The target is a polynucleotide kinase PNKP phosphatase domain-containing protein.

Target sequence: MPRIFLVDIDGTVCENVRNEEGIEAMRKAKPFPESIEAVNRLYDEGHFICFFTARTDEHRDVTDEWLTKHHVKYHQLILNKPRKIGKYTEYHFIDDTPARATTYKGKFTKFVKKFKEIEDFD

Starting minibinder sequence: GIGRIILRVRAAGELEELRHTFTPKERRRTYEFAERVARRRLGRPVSEEELERAAEEVVRRTVERIGREIAEEDWPDPRTKVEIEVEIKPEDEN

In silico complex, binder last:
Amino acid sequence: MPRIFLVDIDGTVCENVRNEEGIEAMRKAKPFPESIEAVNRLYDEGHFICFFTARTDEHRDVTDEWLTKHHVKYHQLILNKPRKIGKYTEYHFIDDTPARATTYKGKFTKFVKKFKEIEDFD
Amino acid sequence: GIGRIILRVRAAGELEELRHTFTPKERRRTYEFAERVARRRLGRPVSEEELERAAEEVVRRTVERIGREIAEEDWPDPRTKVEIEVEIKPEDEN
Repeated sequence: MPRIFLVDIDGTVCENVRNEEGIEAMRKAKPFPESIEAVNRLYDEGHFICFFTARTDEHRDVTDEWLTKHHVKYHQLILNKPRKIGKYTEYHFIDDTPARATTYKGKFTKFVKKFKEIEDFD
Repeated sequence: GIGRIILRVRAAGELEELRHTFTPKERRRTYEFAERVARRRLGRPVSEEELERAAEEVVRRTVERIGREIAEEDWPDPRTKVEIEVEIKPEDEN
């Protein structure tokens, strides 16, 4: 059954680049080949790949160019993942419409270093 | 159709908003995925209305997973109440 995967960019498919380091650092970010291969395999197996990243709108073009340059397959690139909002906040869903989505949870830094775990999730 | 999402996260008196307008490429890829999934589920060709519903379902599921991802972030206090409002809006393409 097809699943929806939310995948981070920084520290997941490439080395971690903070937003403050800027567009040129993102352009030169070193890829994690094993992570990219894993994402592309999920895509080829028929899953939906949505990149979800704290990079902002000004980083859209460099991020899209980078993903294209490194042959990363995906359906959506959603930017502006919210930063933390205050402290001591309790979670509550407002829209709980039934839908099934599967996510990969975990930082790809560990993902890349523990390649076997990536192949076994799901 | 699927045009954009608006996700509003309110917690501890703060508001953060995520807005995303799908590009033509993202829309095409989303519809292609939705058509394939819907055709397999139905066992027959997919009507235009069924395709629109399937694409909207993909987006809805994605936004719901985004909401859970935000809620599951390492907030300083796991008891933090997070109110999430979601709008999925078609982009008028007529």

All structures and binding effects here are computed estimates that no experiment has tested.

## Variant 1

Problem. The template, meaning the best design so far, is initially the starting binder. Its Glu26, in helix 1, lies against target Gln76 and hydrogen-bonds to the backbone of Leu77. Its Ile84, in strand 3, has no lasting target contact. Say whether Glu26Arg/Ile84Thr raises predicted binding.

Solution. It doesn't; it lowers it sharply, and no reliable bound arrangement emerges. Arginine may be unable to replace glutamate's backbone hydrogen bond, or threonine may weaken the binder's core. The paired swaps cannot be separated.

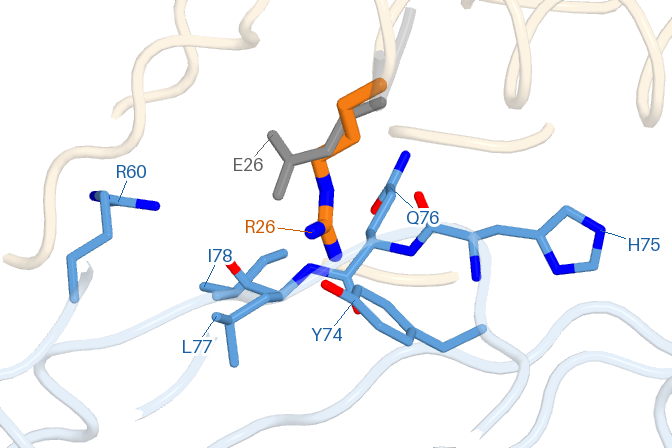
Glu26Arg near target Gln76 and Leu77, overlaid on the template's pose, with the old side chain gray, the new one orange and target residues blue. Each close-up shows one of several predicted models, with close polar atoms joined by dashes; only those that persist from model to model count as bonds in the text.

## Variant 2

Problem. Binder Glu16, in strand 2, rests on target Pro82 and Ile85. Is Glu16Asp predicted to make the binder stickier?

Solution. No, about equally sticky. The shorter aspartate only grazes Pro82, but the binder shifts, bringing its Phe33 to target Phe121 and its Glu73 to target Lys84. These gains may offset the loss.

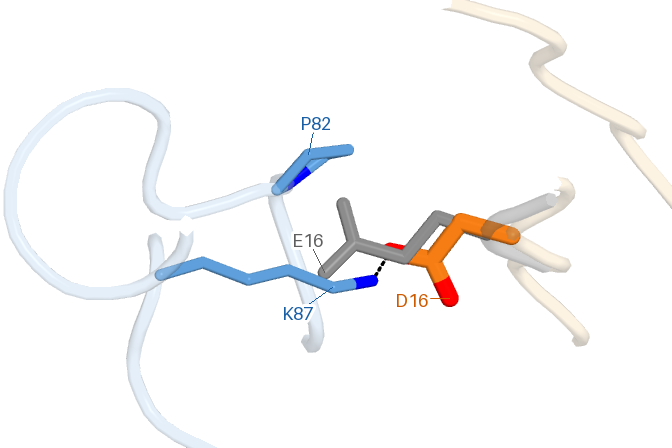
Glu16Asp with target Pro82 and Lys87.

## Variant 3

Problem. Binder Glu83, in strand 3, makes no stable contact with the target. Does Glu83Asn reduce predicted binding?

Solution. No, binding holds. Asparagine also stays clear, so the charge here probably matters little. As the pose moves, binder Glu73 meets target Lys84 and binder Trp75 leaves target Ile85.

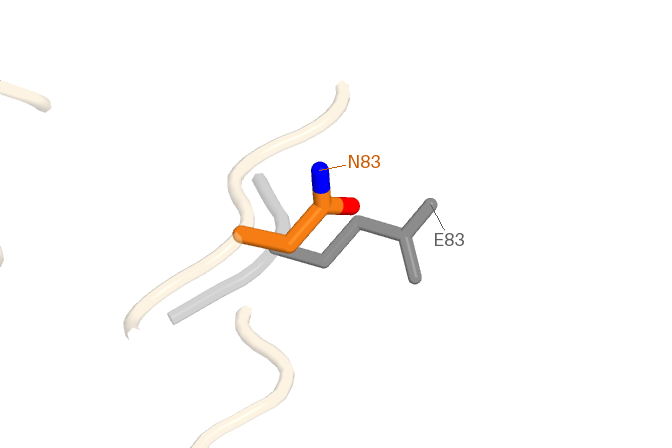
Glu83Asn, with no target residue near enough to show.

## Variant 4

Problem. Binder Val9, in strand 1, touches target Ile85. Binder Leu18, in strand 2, sits against target Phe52, Ile78 and Asn80. In which direction does Val9Ile/Leu18Asn push predicted binding?

Solution. Downward. Ile9 now touches Pro82, while Asn18 keeps only Asn80. A polar amide is a poor partner for the greasy Phe52 and Ile78, making Leu18Asn the likelier cause, though neither swap is tested alone.

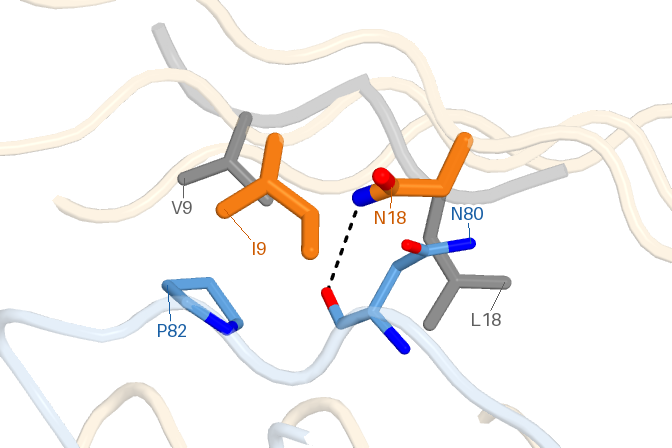
Val9Ile/Leu18Asn with target Asn80 and Pro82.

## Variant 5

Problem. Binder Thr80 lies in a loop and has no regular partner on the target. Say whether Thr80Tyr raises computed binding.

Solution. It doesn't; binding is flat. The ring finds no partner either, which probably explains the indifference. The binder resettles: its Phe33 gains target His75 and Phe121, its Arg41 hydrogen-bonds to the backbone of target Asp122, and its Leu18 loses target Asn80.

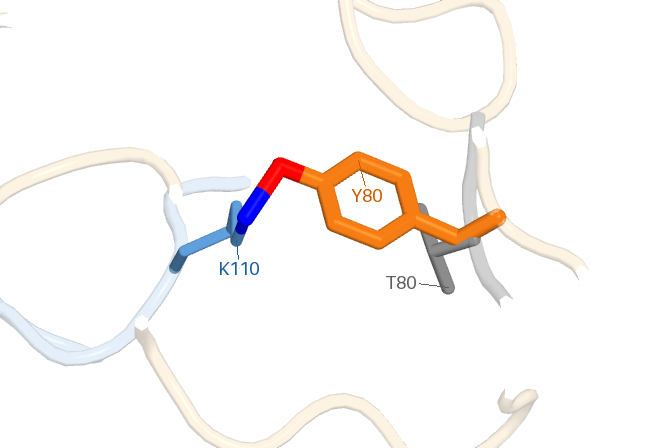
Thr80Tyr with target Lys110.

## Variant 6

Problem. Binder Ala11, in strand 1, just brushes target Ile85. Does Ala11Ile make the modeled binder stickier?

Solution. No, about equally sticky. Isoleucine reaches target Pro82 and Tyr91. In the shifted pose, binder Glu69 touches target Leu6 and binder Glu73 forms a salt bridge with target Lys84. However, binder Leu18 and Trp75 lose target Ile78 and Ile85, respectively, so the gains and losses seem to cancel.

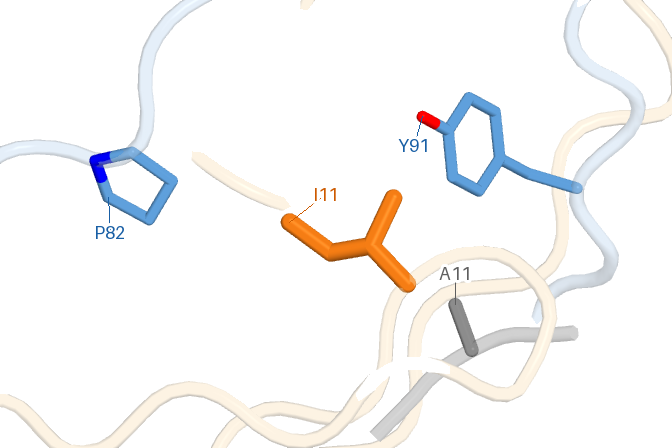
Ala11Ile with target Pro82 and Tyr91.

## Variant 7

Problem. Neither binder Ala71, in helix 2, nor binder Arg79, in a loop, consistently touches the target. Is Ala71Leu/Arg79Tyr expected to reduce binding?

Solution. No, binding holds. Neither new side chain engages the target, so their hydrophobic surface probably goes unused. The pose shifts, parting binder Leu18 from target Asn80 and binder Trp75 from target Ile85 at no evident cost.

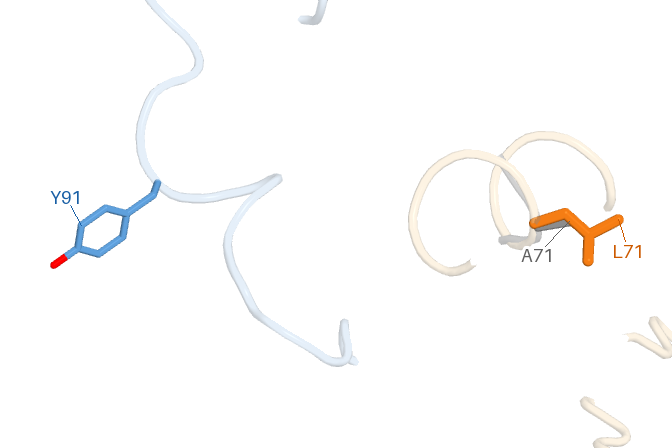
Ala71Leu with target Tyr91.

## Variant 8

Problem. Binder Glu64, in helix 2, has no steady hold on the target. In which direction does Glu64Ala push predicted binding?

Solution. Nowhere; it stays put. Alanine makes no contact either. It suits a helix, and the lost charge apparently does little for the interface.

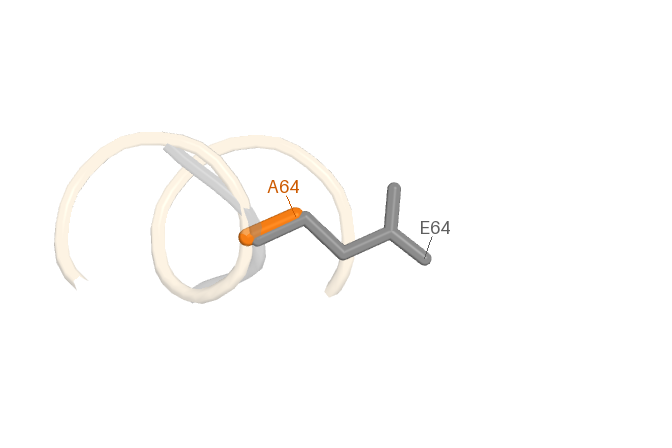
Glu64Ala, with no target residue in drawing range.

## Variant 9

Problem. Binder Arg65, in helix 2, lies along target Leu6 and Ala101 and hydrogen-bonds to Thr103. Say whether Arg65Glu raises predicted binding.

Solution. It doesn't; binding is flat despite the charge reversal. In an altered pose, glutamate retains Leu6 and forms a salt bridge with target Lys116. One polar partnership seems to replace another, suggesting that arginine is dispensable.

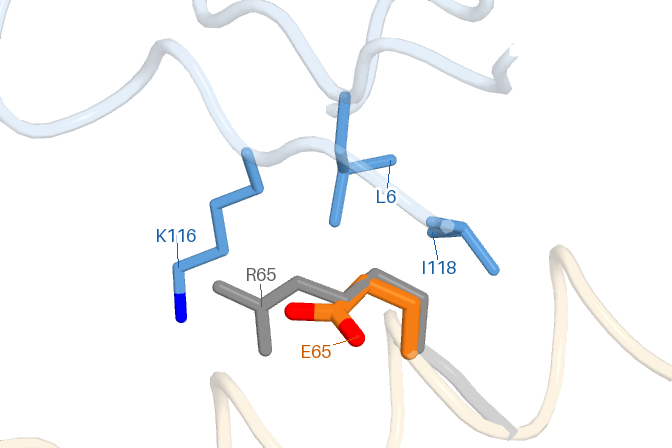
Arg65Glu with target Leu6, Lys116 and Ile118.

## Variant 10

Problem. Binder Arg65 touches target Leu6, Ala101 and Thr103, and its helix neighbor Ile66 rests on target Leu6 and Phe52. Is Arg65Ala/Ile66Met predicted to make the binder stickier?

Solution. Yes, stickier, and this variant becomes the template. Ala65 sits against target Leu6 and Ile118, while Met66 keeps Leu6 and Phe52 and adds Ile78. The pose shifts, and binder Arg41 hydrogen-bonds to the backbone of target Phe121. A small side chain beside a flexible, nonpolar one may fit these hydrophobic target strands more snugly, but the credit belongs to the pair.

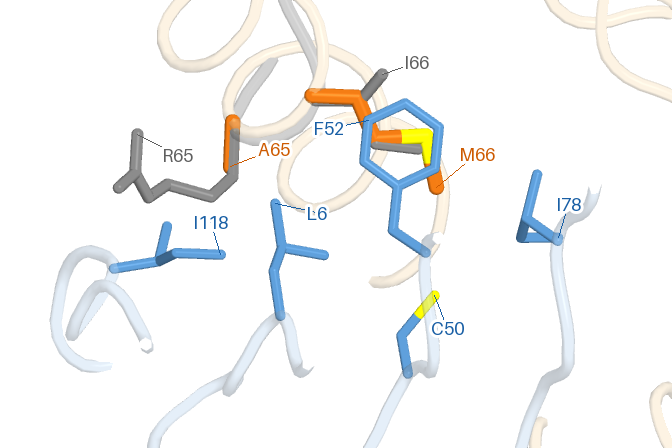
Arg65Ala/Ile66Met with target Leu6, Cys50, Phe52, Ile78 and Ile118.

## Variant 11

Problem. In the new template, binder Ile70, in helix 2, contacts target Pro82. Does Ile70Leu reduce computed binding?

Solution. No, binding holds, and the template keeps isoleucine. Leucine retains Pro82 and also touches target Lys81. Similar size and greasiness probably let either residue do the job.

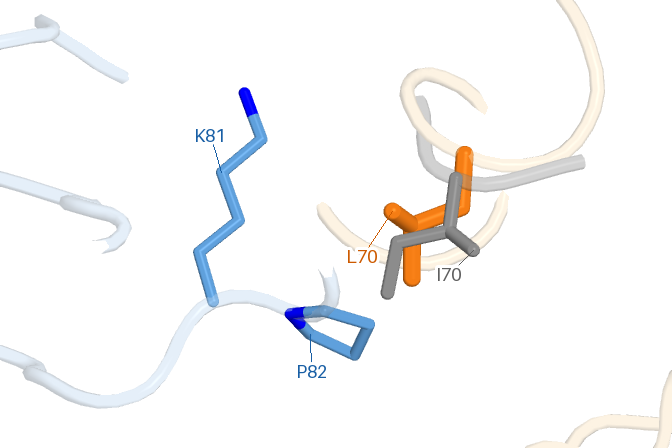
Ile70Leu with target Lys81 and Pro82.

## Variant 12

Problem. Binder Asp74, in helix 2, makes a backbone hydrogen bond with target Lys84. In which direction does Asp74Met push predicted binding?

Solution. Upward, so Met74 joins the template. Methionine lies against target Arg83 and Lys84. Although both end in positive charges, their long hydrocarbon stems can pack with a nonpolar side chain, which may explain the gain. Elsewhere, binder Arg61 and Glu69 pick up target Glu119 and Phe52, respectively, while binder Leu18 loses target Asn80.

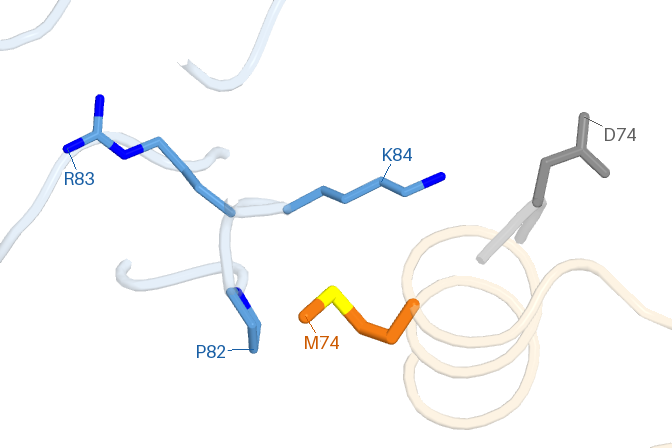
Asp74Met with target Pro82, Arg83 and Lys84.

## Variant 13

Problem. Binder Glu16 now touches target Pro82, and binder Ile70 touches target Phe52 and Pro82. Say whether Glu16Asp/Ile70Lys raises predicted binding.

Solution. It doesn't; it lowers it. Asp16 falls away from the target, while Lys70 keeps both partners. Binder Leu18, Phe33 and Arg61 lose target Ile78, Phe121 and Glu119, respectively. Glu16Asp alone is neutral on the starting binder, so suspicion falls on placing lysine's charge against nonpolar residues. The template has changed since then, however, leaving some doubt.

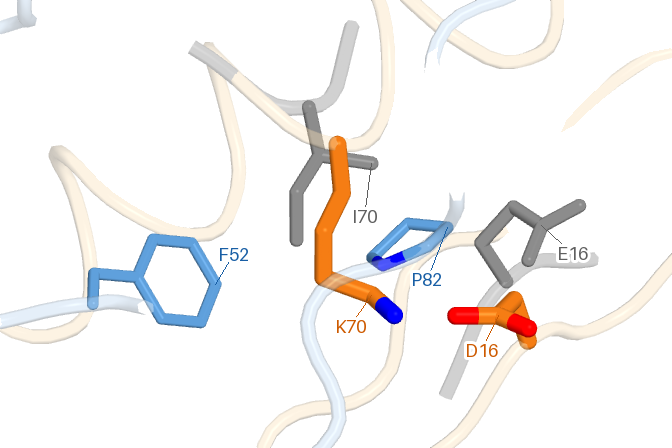
Glu16Asp/Ile70Lys with target Phe52 and Pro82.

## Variant 14

Problem. In binder helix 2, Val59 skims target Gln76, and Met66 nestles against target Leu6, Phe52 and Ile78. Does Val59Phe/Met66Tyr make the modeled binder stickier?

Solution. No, less sticky. Phe59 still only skims Gln76. Tyr66 keeps methionine's partners, adds target Cys50 and hydrogen-bonds to Gln76, and binder Thr62 gains target Phe48. These added contacts do not explain the decline, though either rigid ring might introduce strain.

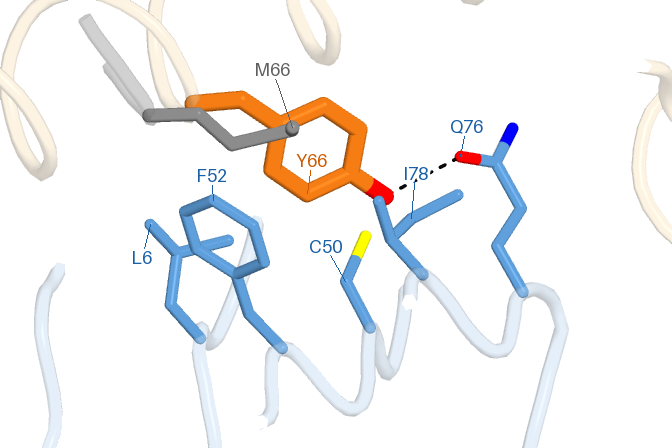
Met66Tyr with target Leu6, Cys50, Phe52, Gln76 and Ile78.

## Variant 15

Problem. Binder Leu18 leans on target Phe52 and Ile78. Binder Phe33, in helix 1, meets target Pro2, His47, Phe48 and Phe121. Is Leu18Phe/Phe33Ile expected to reduce binding?

Solution. Yes, it reduces it severely, leaving no trustworthy model of the complex. Both positions stay hydrophobic, so shape is the likely issue. A ring may crowd position 18, isoleucine may underfill the space at 33, or both.

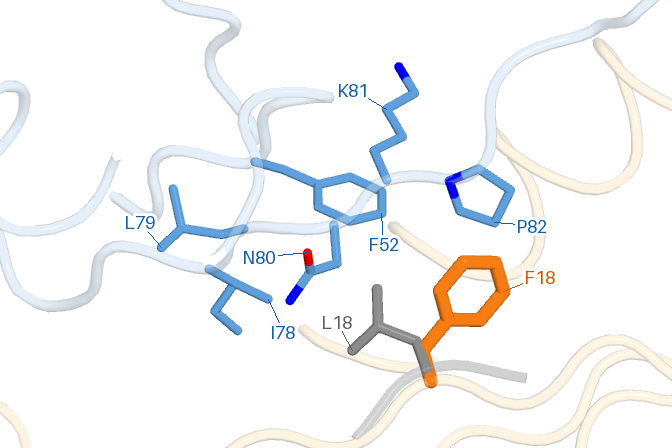
Leu18Phe, overlaid on the template's pose, with target Phe52 and Ile78 through Pro82.

## Variant 16

Problem. Binder Leu15, in strand 2, makes no sustained target contact. In which direction does Leu15Lys push predicted binding?

Solution. Steeply downward. Lysine does not engage the target either, but the pose shifts. Binder Phe33 and Val37 lose target Phe121, and binder Val58 loses target Phe48. Binder His20, Thr62 and Met66 gain target Gln76, Phe48 and Cys50, respectively. The effect appears indirect: leucine may support the binder's own fold in a way that charged lysine cannot.

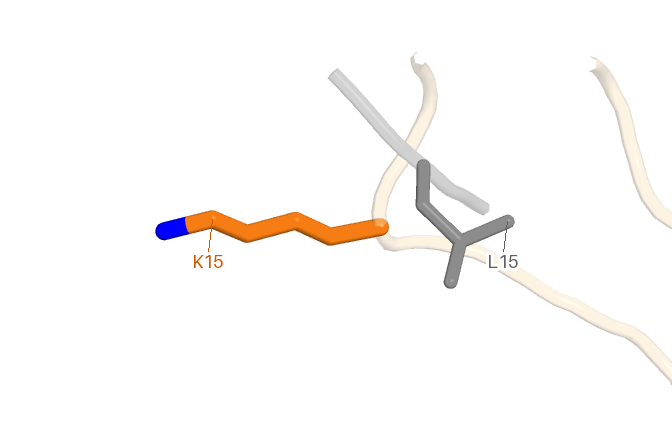
Leu15Lys, with no target residue close enough to appear.

## What the target wants

The best design carries Arg65Ala/Ile66Met/Asp74Met. It is predicted to bind far better than the starting binder, with a confidently modeled interface.

Final sequence: GIGRIILRVRAAGELEELRHTFTPKERRRTYEFAERVARRRLGRPVSEEELERAAEEVVRRTVEAMGREIAEEMWPDPRTKVEIEVEIKPEDEN

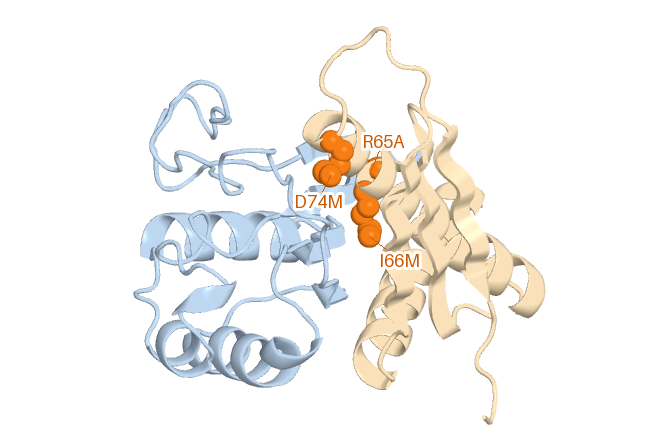
The final complex, with the target pale blue, the binder pale orange and the side chains that differ from the start as orange spheres.

The predictions favor well-fitted nonpolar cover for the target's hydrophobic strands. Binder Leu18 and Met66 share target Phe52 and Ile78, with Met66 also reaching Leu6 and its small neighbor Ala65 resting on Ile118. Binder Phe33, Val37 and Val58 together cover target Pro2, Phe48 and Phe121, and binder Thr62 meets target Ile4 and Cys50. Along the target's Pro82 to Lys84 loop, the models favor isoleucine or leucine at binder position 70 and methionine over aspartate at 74.

Polar contacts complete the modeled interface. Binder Glu26, Arg29 and Arg36 hydrogen-bond to the target backbone at Leu77, Tyr74 and Gly46, respectively, and binder Thr30 bonds to target Gln76. Salt bridges join binder Arg61 to target Glu119, binder Glu69 to target Lys81 and Lys114, and binder Glu72 to target Lys116.

The predictions favor keeping binder Leu15, even though it lies off the interface. With less certainty, because these swaps come in pairs, they argue against arginine at binder position 26, asparagine or phenylalanine at 18, isoleucine at 33, lysine at 70, and aromatic rings at 59 and 66 together. Swaps at binder positions 64, 71, 79, 80 and 83, which make no steady target contact, bring no predicted gain.